Interviewer: The starting design is a 92-residue minibinder: MISEEEFEEAMEDFEEIGYELIEALREGDLKDQVKAYEELWDEFEYIKENIYGFVDEEAAEKFVDFGNDLPSYEDVEEFEEGFEDFREEMGR

Its target is a putative kinase inhibitor from Pseudomonadota: MNKFLGFIALSLISLSVHAQEFRLTSPDVKSGVQLSPAEIFQGFGCEGGNRSPVLTWSGAPEGTKSFAVTVYDPDAPTGSGWWHWTLVNIPATVNTLEADAGNKSGSHLPPGAVQGRNDYGDAAFGGACPPEGDKPHRYYFKVWALKTDSLPIDANASGALVGFMLNANKLATAEMVPVYSR

Computed backbone of the complex, before any changes:
Amino acid sequence: MNKFLGFIALSLISLSVHAQEFRLTSPDVKSGVQLSPAEIFQGFGCEGGNRSPVLTWSGAPEGTKSFAVTVYDPDAPTGSGWWHWTLVNIPATVNTLEADAGNKSGSHLPPGAVQGRNDYGDAAFGGACPPEGDKPHRYYFKVWALKTDSLPIDANASGALVGFMLNANKLATAEMVPVYSR
Amino acid sequence: MISEEEFEEAMEDFEEIGYELIEALREGDLKDQVKAYEELWDEFEYIKENIYGFVDEEAAEKFVDFGNDLPSYEDVEEFEEGFEDFREEMGR
């Protein structure tokens, strides 16, 4: 009579980590929807509010060290689009921007955040103002999760430079694509 | 209108700066990336304004497409591939 005690099988409970999708939302802006007067430029024949919308994001990947936000119109008839806003060095602890965060004074910016120069020439948000009669332009509102805690750019940085640095250092992006025509 | 020698020097400068950017991307040196990108972009704009006078249209379009895509390259391998593609098309 051989009694061998059976080995106790240790159950390894695998923790399934459900990676949340990196998402961008807003009460003010939705993909495929016409921008409101609040997000329209003041100038060049436009008479909007020139206010950046509330932006909220969630589900950033592990290793995110900072965030950036951009607004880009690829449909502008310039050969290289139109950068409406670049905002970098948003702390990894921040997941929302207030309305009018993109103002010239920086009064609503997260600590340490830096605005680059938009294609109107301001270190700020500049609202939509497409040529009258154009087909609706697409406005890419993007949030970028970055593997670096800061980018060495300042208020004179072009949208193209900021775009390059973001693409070279991103972990993930999320976007909303409202439209506008007049 | 620039001379053929001025155009050739501009192309050589662009190539040198492009290799500097590749090195900065590989090393992860953010300040060198910014500097090299700004210099490369300035040289791209100068060449773009002149290139159709010095090379055939197909070669010129390859170069212009490479430069217009600079903000969008996602890694050093993609940048290097585009960089070598225009050079090959131009016989460089």

How does it sit?

Designer: Its first two helices cover a hydrophobic patch formed by the target's Ala160, Leu161, Phe164 and Met165, while binder Glu74, in a loop, pairs with target Lys170. All structures and outcomes here are computed predictions, not measurements. Each trial modifies the baseline, meaning the best design so far.

Interviewer: What does Leu25Val do in the binder's first helix?

Designer: Leu25 rests on target Phe164. With valine, the modelled interaction gets much stronger, and this becomes the baseline. Val25 touches both Phe164 and Ala168 of the target, and binder Glu74 gains a backbone hydrogen bond to target Lys170. The shorter side chain probably lets the binder settle closer.

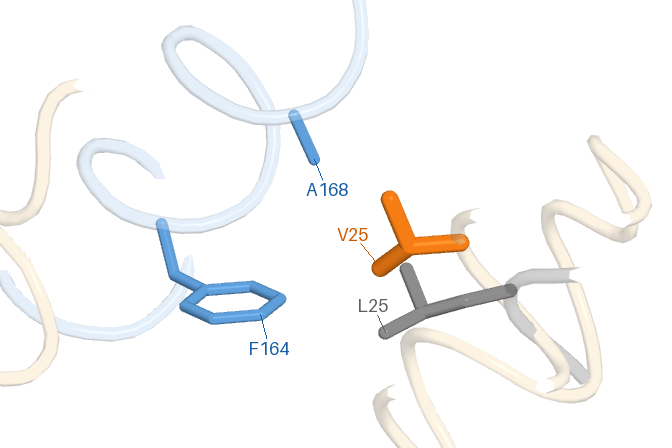
Leu25Val beside target Phe164 and Ala168, with the old side chain gray, the new one orange and target residues blue. Only one of the repeated predictions is pictured each time, with dashes for its possible hydrogen bonds; the text counts only contacts that most of the models share.

Interviewer: And Val25Phe?

Designer: Replacing the valine against target Phe164 and Ala168 makes the modelled interaction much weaker. No reliable binding arrangement emerges, perhaps because the ring is too bulky.

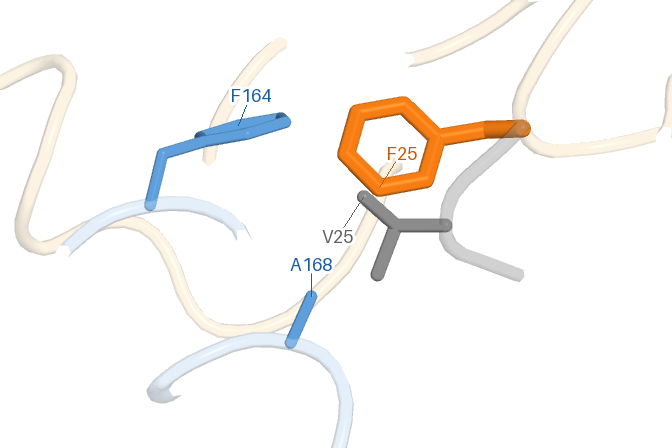
Val25Phe with target Phe164 and Ala168.

Interviewer: What about Glu38Val, in the second helix?

Designer: Glu38 only grazes target Leu161. The modelled interaction weakens sharply, leaving the binder's placement uncertain. That slight contact doesn't explain the loss.

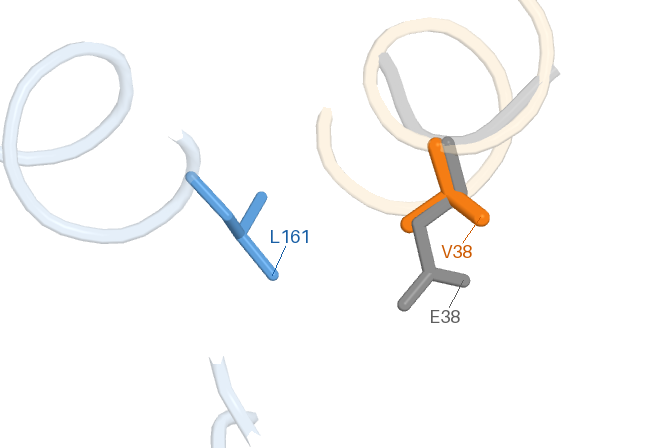
Glu38Val overlaid on the earlier pose, near target Leu161.

Interviewer: How does Tyr37Phe fare in that helix?

Designer: Tyr37 lies against target Ala160, Leu161 and Phe164. The modelled interaction gets stronger, so Phe37 joins Val25 in the baseline. The ring keeps those partners, while binder Val34 reaches target Pro152 and binder Trp41 reaches target Ala160. Shedding the hydroxyl likely suits this nonpolar surface.

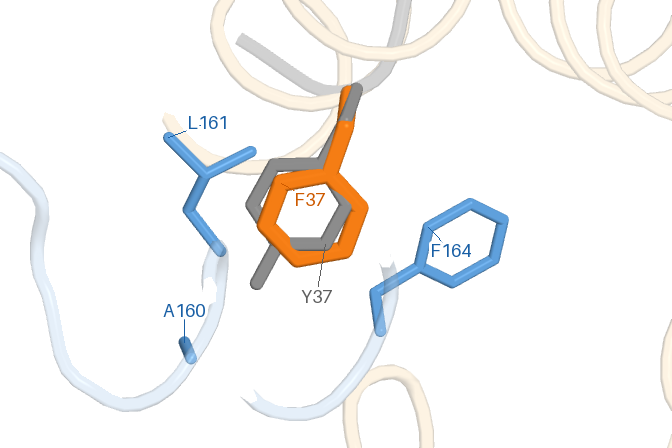
Tyr37Phe with target Ala160, Leu161 and Phe164.

Interviewer: What happens with Gly28Asp?

Designer: This loop glycine has no regular partner on the target. The modelled interaction stays about the same, and the swap isn't kept. Asp28 forms a salt bridge with target Lys147, but binder Asn68 loses its hydrogen bond to target Gly79, possibly offsetting it.

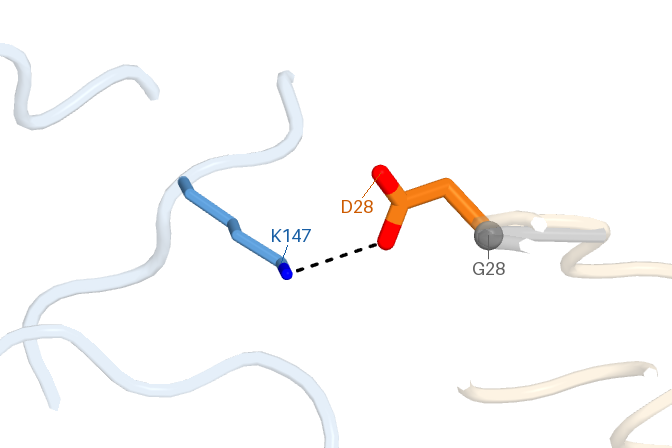
Gly28Asp with target Lys147.

Interviewer: And Val25His?

Designer: Val25 nestles against target Phe164 and Ala168. Histidine leaves the modelled interaction far weaker. It merely brushes Ala168, and hydrogen bonds from binder Gln33 and Glu74 to target Asn169 and Lys170 disappear. This spot seems to favor something small and nonpolar.

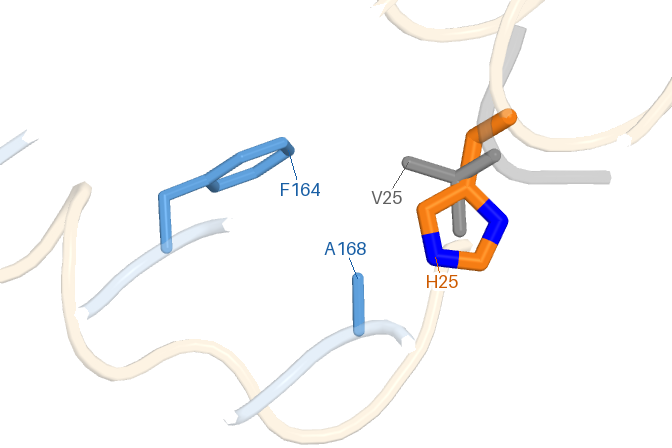
Val25His with target Phe164 and Ala168.

Interviewer: What about Tyr73Leu, in the loop after the third helix?

Designer: Tyr73 only skims target Asn167. The modelled interaction gets weaker. Leucine skims it too, but neighboring Glu74 loses its backbone hydrogen bond to target Lys170, so the ring may help shape the loop.

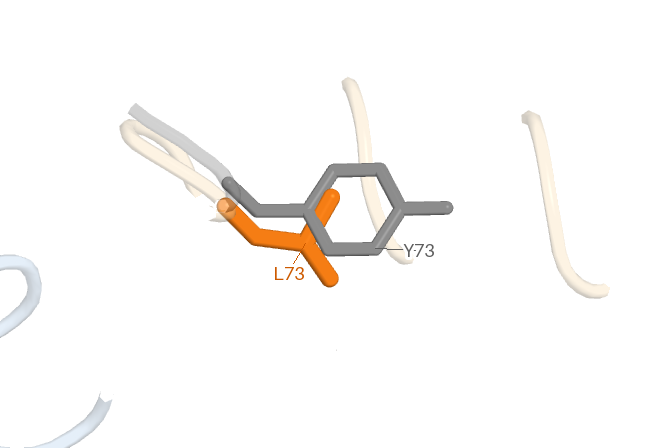
Tyr73Leu, with no target residue close enough to draw.

Interviewer: What does Phe37Ile do?

Designer: Phe37 covers target Ala160, Leu161 and Phe164. The swap greatly weakens the modelled interaction. Isoleucine trades target Ala160 for Met165, binder Leu70 and Phe79 now meet target Phe164, and binder Tyr73 gains a backbone hydrogen bond to target Asn167. These additions apparently cannot replace a flat ring's fit.

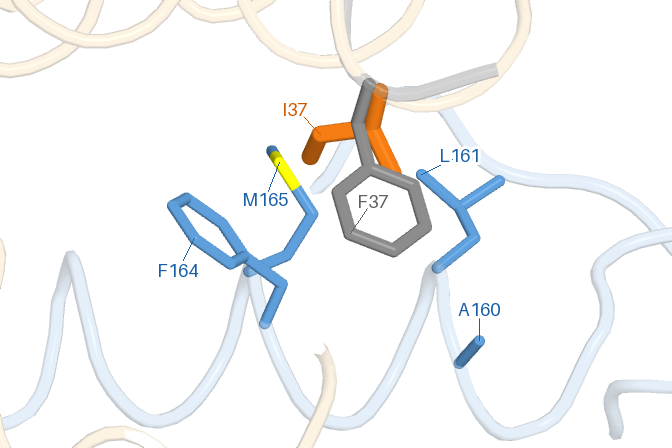
Phe37Ile with target Ala160, Leu161, Phe164 and Met165.

Interviewer: And Glu74Tyr?

Designer: Glu74 holds target Lys170 through a salt bridge and a backbone hydrogen bond. The modelled interaction becomes much weaker. Tyrosine leans on the lysine but makes neither bond, suggesting that the negative charge matters.

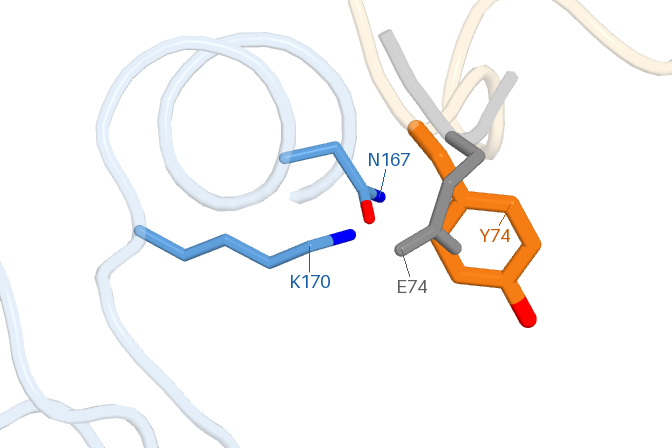
Glu74Tyr with target Asn167 and Lys170.

Interviewer: How about Asn68Tyr, in the third helix?

Designer: Asn68 touches target Gly79 and hydrogen-bonds to its backbone. The modelled interaction is essentially unchanged, so the baseline stands. Tyrosine lies across target Gly79 and Ser80, while binder Val34 leaves target Pro152. The added packing may just balance the lost bond and contact.

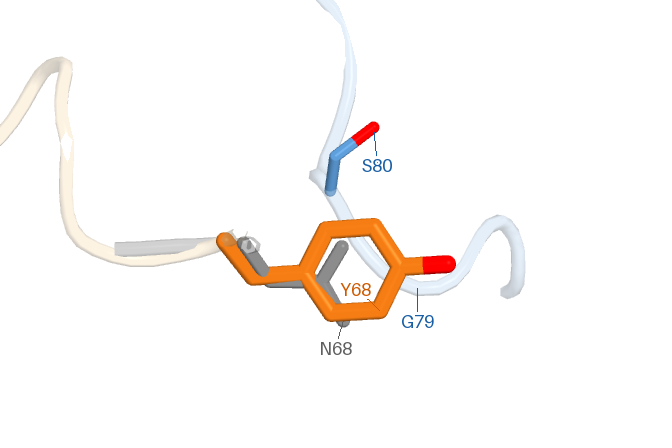
Asn68Tyr with target Gly79 and Ser80.

Interviewer: What if Leu21Asp, Phe37Asn, Leu70Arg and Ser72Ala come together?

Designer: Leu21 and Phe37 both press on target Phe164, while Leu70 grazes it and Ser72 grazes target Asn167. The modelled interaction is far weaker, with no dependable placement. Polar groups on the hydrophobic patch are a plausible cause, though no single swap can be blamed.

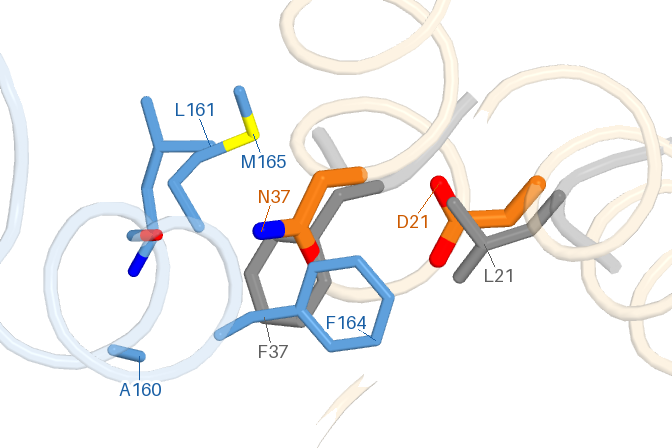
Phe37Asn and Leu21Asp overlaid on the earlier pose, with target Ala160, Leu161, Phe164 and Met165.

Interviewer: And Leu21Ser, Phe37Trp, Glu38Lys and Glu74Asp?

Designer: The first three original residues contact the target's patch around Leu161 and Phe164, and Glu74 pairs with its Lys170. Here the modelled interaction gets much weaker, and the binder finds no convincing position. Altered size, polarity and charge could all contribute.

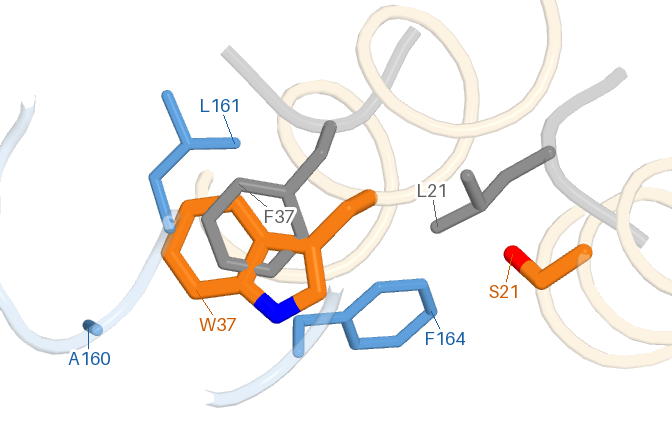
Phe37Trp and Leu21Ser with target Ala160, Leu161 and Phe164.

Interviewer: What about Leu21Phe alone?

Designer: Leu21 meets target Phe164 from the first helix. A much weaker modelled interaction follows. The new ring still touches Phe164, but binder Val25 no longer does, so the extra bulk probably crowds it away.

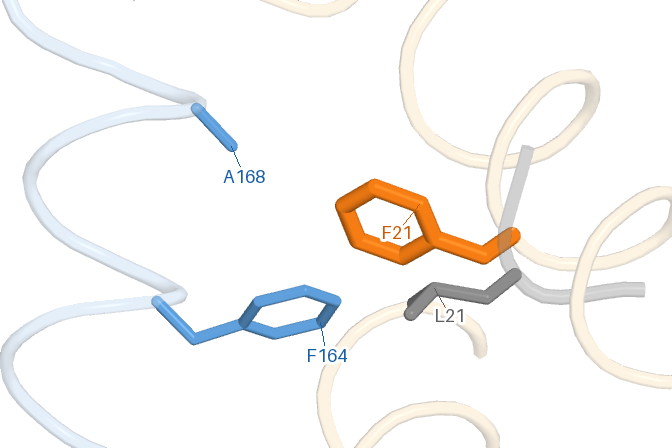
Leu21Phe with target Phe164 and Ala168.

Interviewer: How does Tyr73Gln fare?

Designer: Tyr73 has only marginal contact with target Asn167. Glutamine weakens the modelled interaction. Like leucine, it keeps that faint touch while binder Glu74 loses its backbone bond to target Lys170, again suggesting that the ring supports the loop.

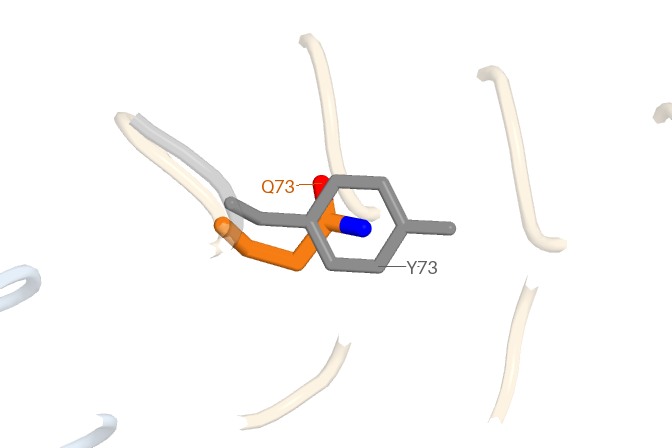
Tyr73Gln, with no target residue near enough to show.

Interviewer: And Leu30His, in the second helix?

Designer: Leu30 sits among target Thr148, Pro152 and Met165. The modelled interaction weakens greatly. Histidine keeps these partners, adds target Leu151 and hydrogen-bonds to target Asn169, but binder Val34 loses target Pro152. Burying a polar ring may cost more than the new bond returns.

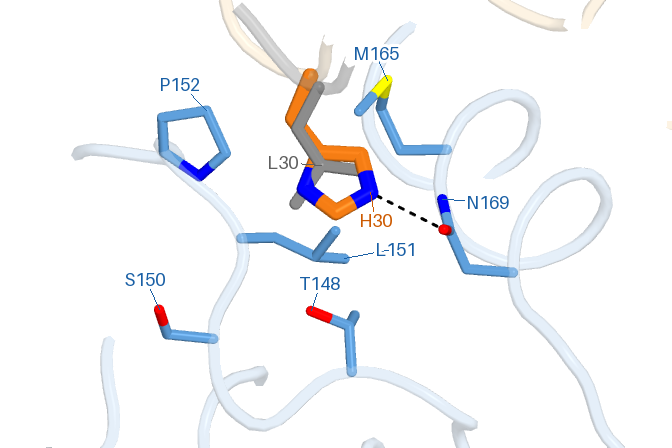
Leu30His with target Thr148, Ser150, Leu151, Pro152, Met165 and Asn169.

Interviewer: What comes of Gln33Met, Glu38Asn, Lys48Ala and Asn68Tyr?

Designer: Gln33 touches target Met165 and bonds to target Asn169. Glu38 meets target Leu161, Asn68 meets target Gly79, and Lys48 has no lasting contact. Together the swaps make the modelled interaction much weaker. Met33 keeps its packing without the hydrogen bond, Asn38 hardly reaches its partner, and Tyr68 spans target Gly79 and Ser80. Binder Val25, Val34 and Glu74 also lose contacts. Since Asn68Tyr alone is neutral, suspicion falls on the second-helix swaps as a group.

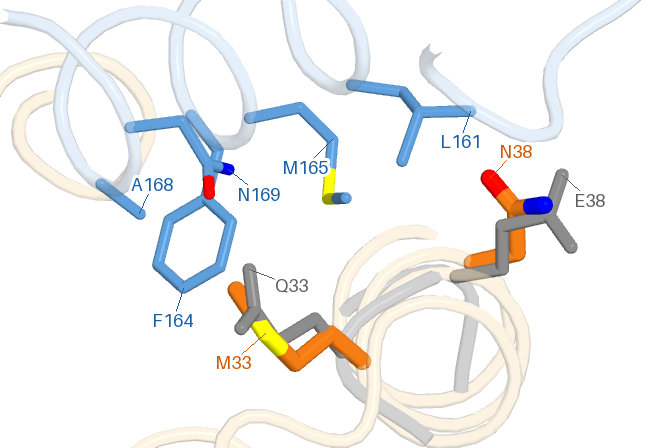
Gln33Met and Glu38Asn with target Leu161, Phe164, Met165, Ala168 and Asn169.

Interviewer: And Gly28Asp, Asn68Tyr, Ser72His and Tyr73Phe?

Designer: Gly28 lacks a steady partner, Asn68 bonds to target Gly79, and Ser72 and Tyr73 brush target Asn167. The modelled interaction gets stronger, and all four enter the baseline. Asp28 pairs with target Lys147, Tyr68 covers target Gly79 and Ser80, and Phe73 still brushes target Asn167. Binder His72 lies against the target's Tyr72 and Trp83, hydrogen-bonding to that tyrosine. This new aromatic contact may help, given that Gly28Asp and Asn68Tyr are each neutral alone, but no trial isolates it.

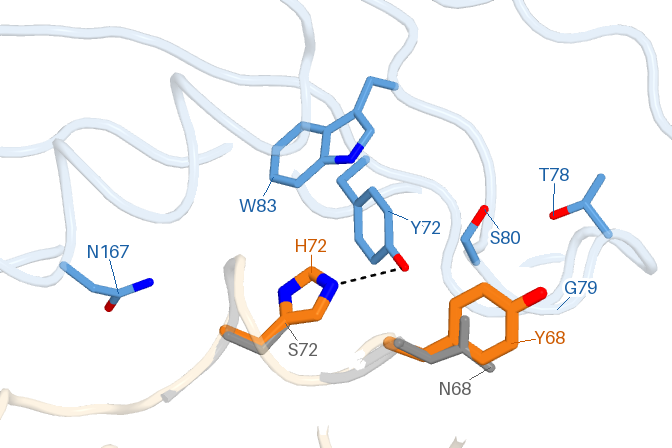
Asn68Tyr and Ser72His with target Tyr72, Thr78, Gly79, Ser80, Trp83 and Asn167.

Interviewer: Which design is best overall?

Designer: The one carrying Leu25Val, Gly28Asp, Tyr37Phe, Asn68Tyr, Ser72His and Tyr73Phe. Its modelled interaction is much stronger than the starting design's, and its interface is confidently predicted. Its sequence is: MISEEEFEEAMEDFEEIGYELIEAVREDDLKDQVKAFEELWDEFEYIKENIYGFVDEEAAEKFVDFGYDLPHFEDVEEFEEGFEDFREEMGR

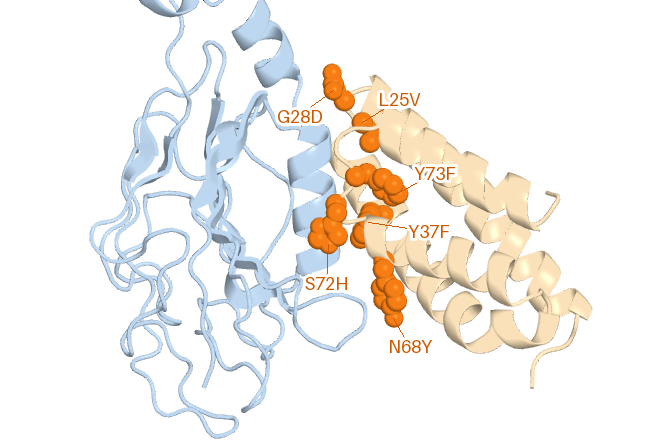
The final complex, with the target pale blue, the binder pale orange and side chains that differ from the start as orange spheres.

Interviewer: So what does this target want from a binder?

Designer: The predictions favor closely fitted nonpolar side chains around its Leu161, Phe164 and Met165. On the binder, that means leucines at 21 and 30, a small valine at 25 and phenylalanine at 37, supported by Val34. Around that core, they favor binder Glu74 pairing with target Lys170, an aromatic ring at 73, and keeping Glu38 and probably the hydrogen-bonding Gln33. Binder Asp28, Tyr68 and His72 widen the interface, though their predicted benefit appears only as a group with Phe73. The predictions argue against bulky rings at 21 or 25, isoleucine at 37, polar residues in the core, and giving up the salt bridge at 74.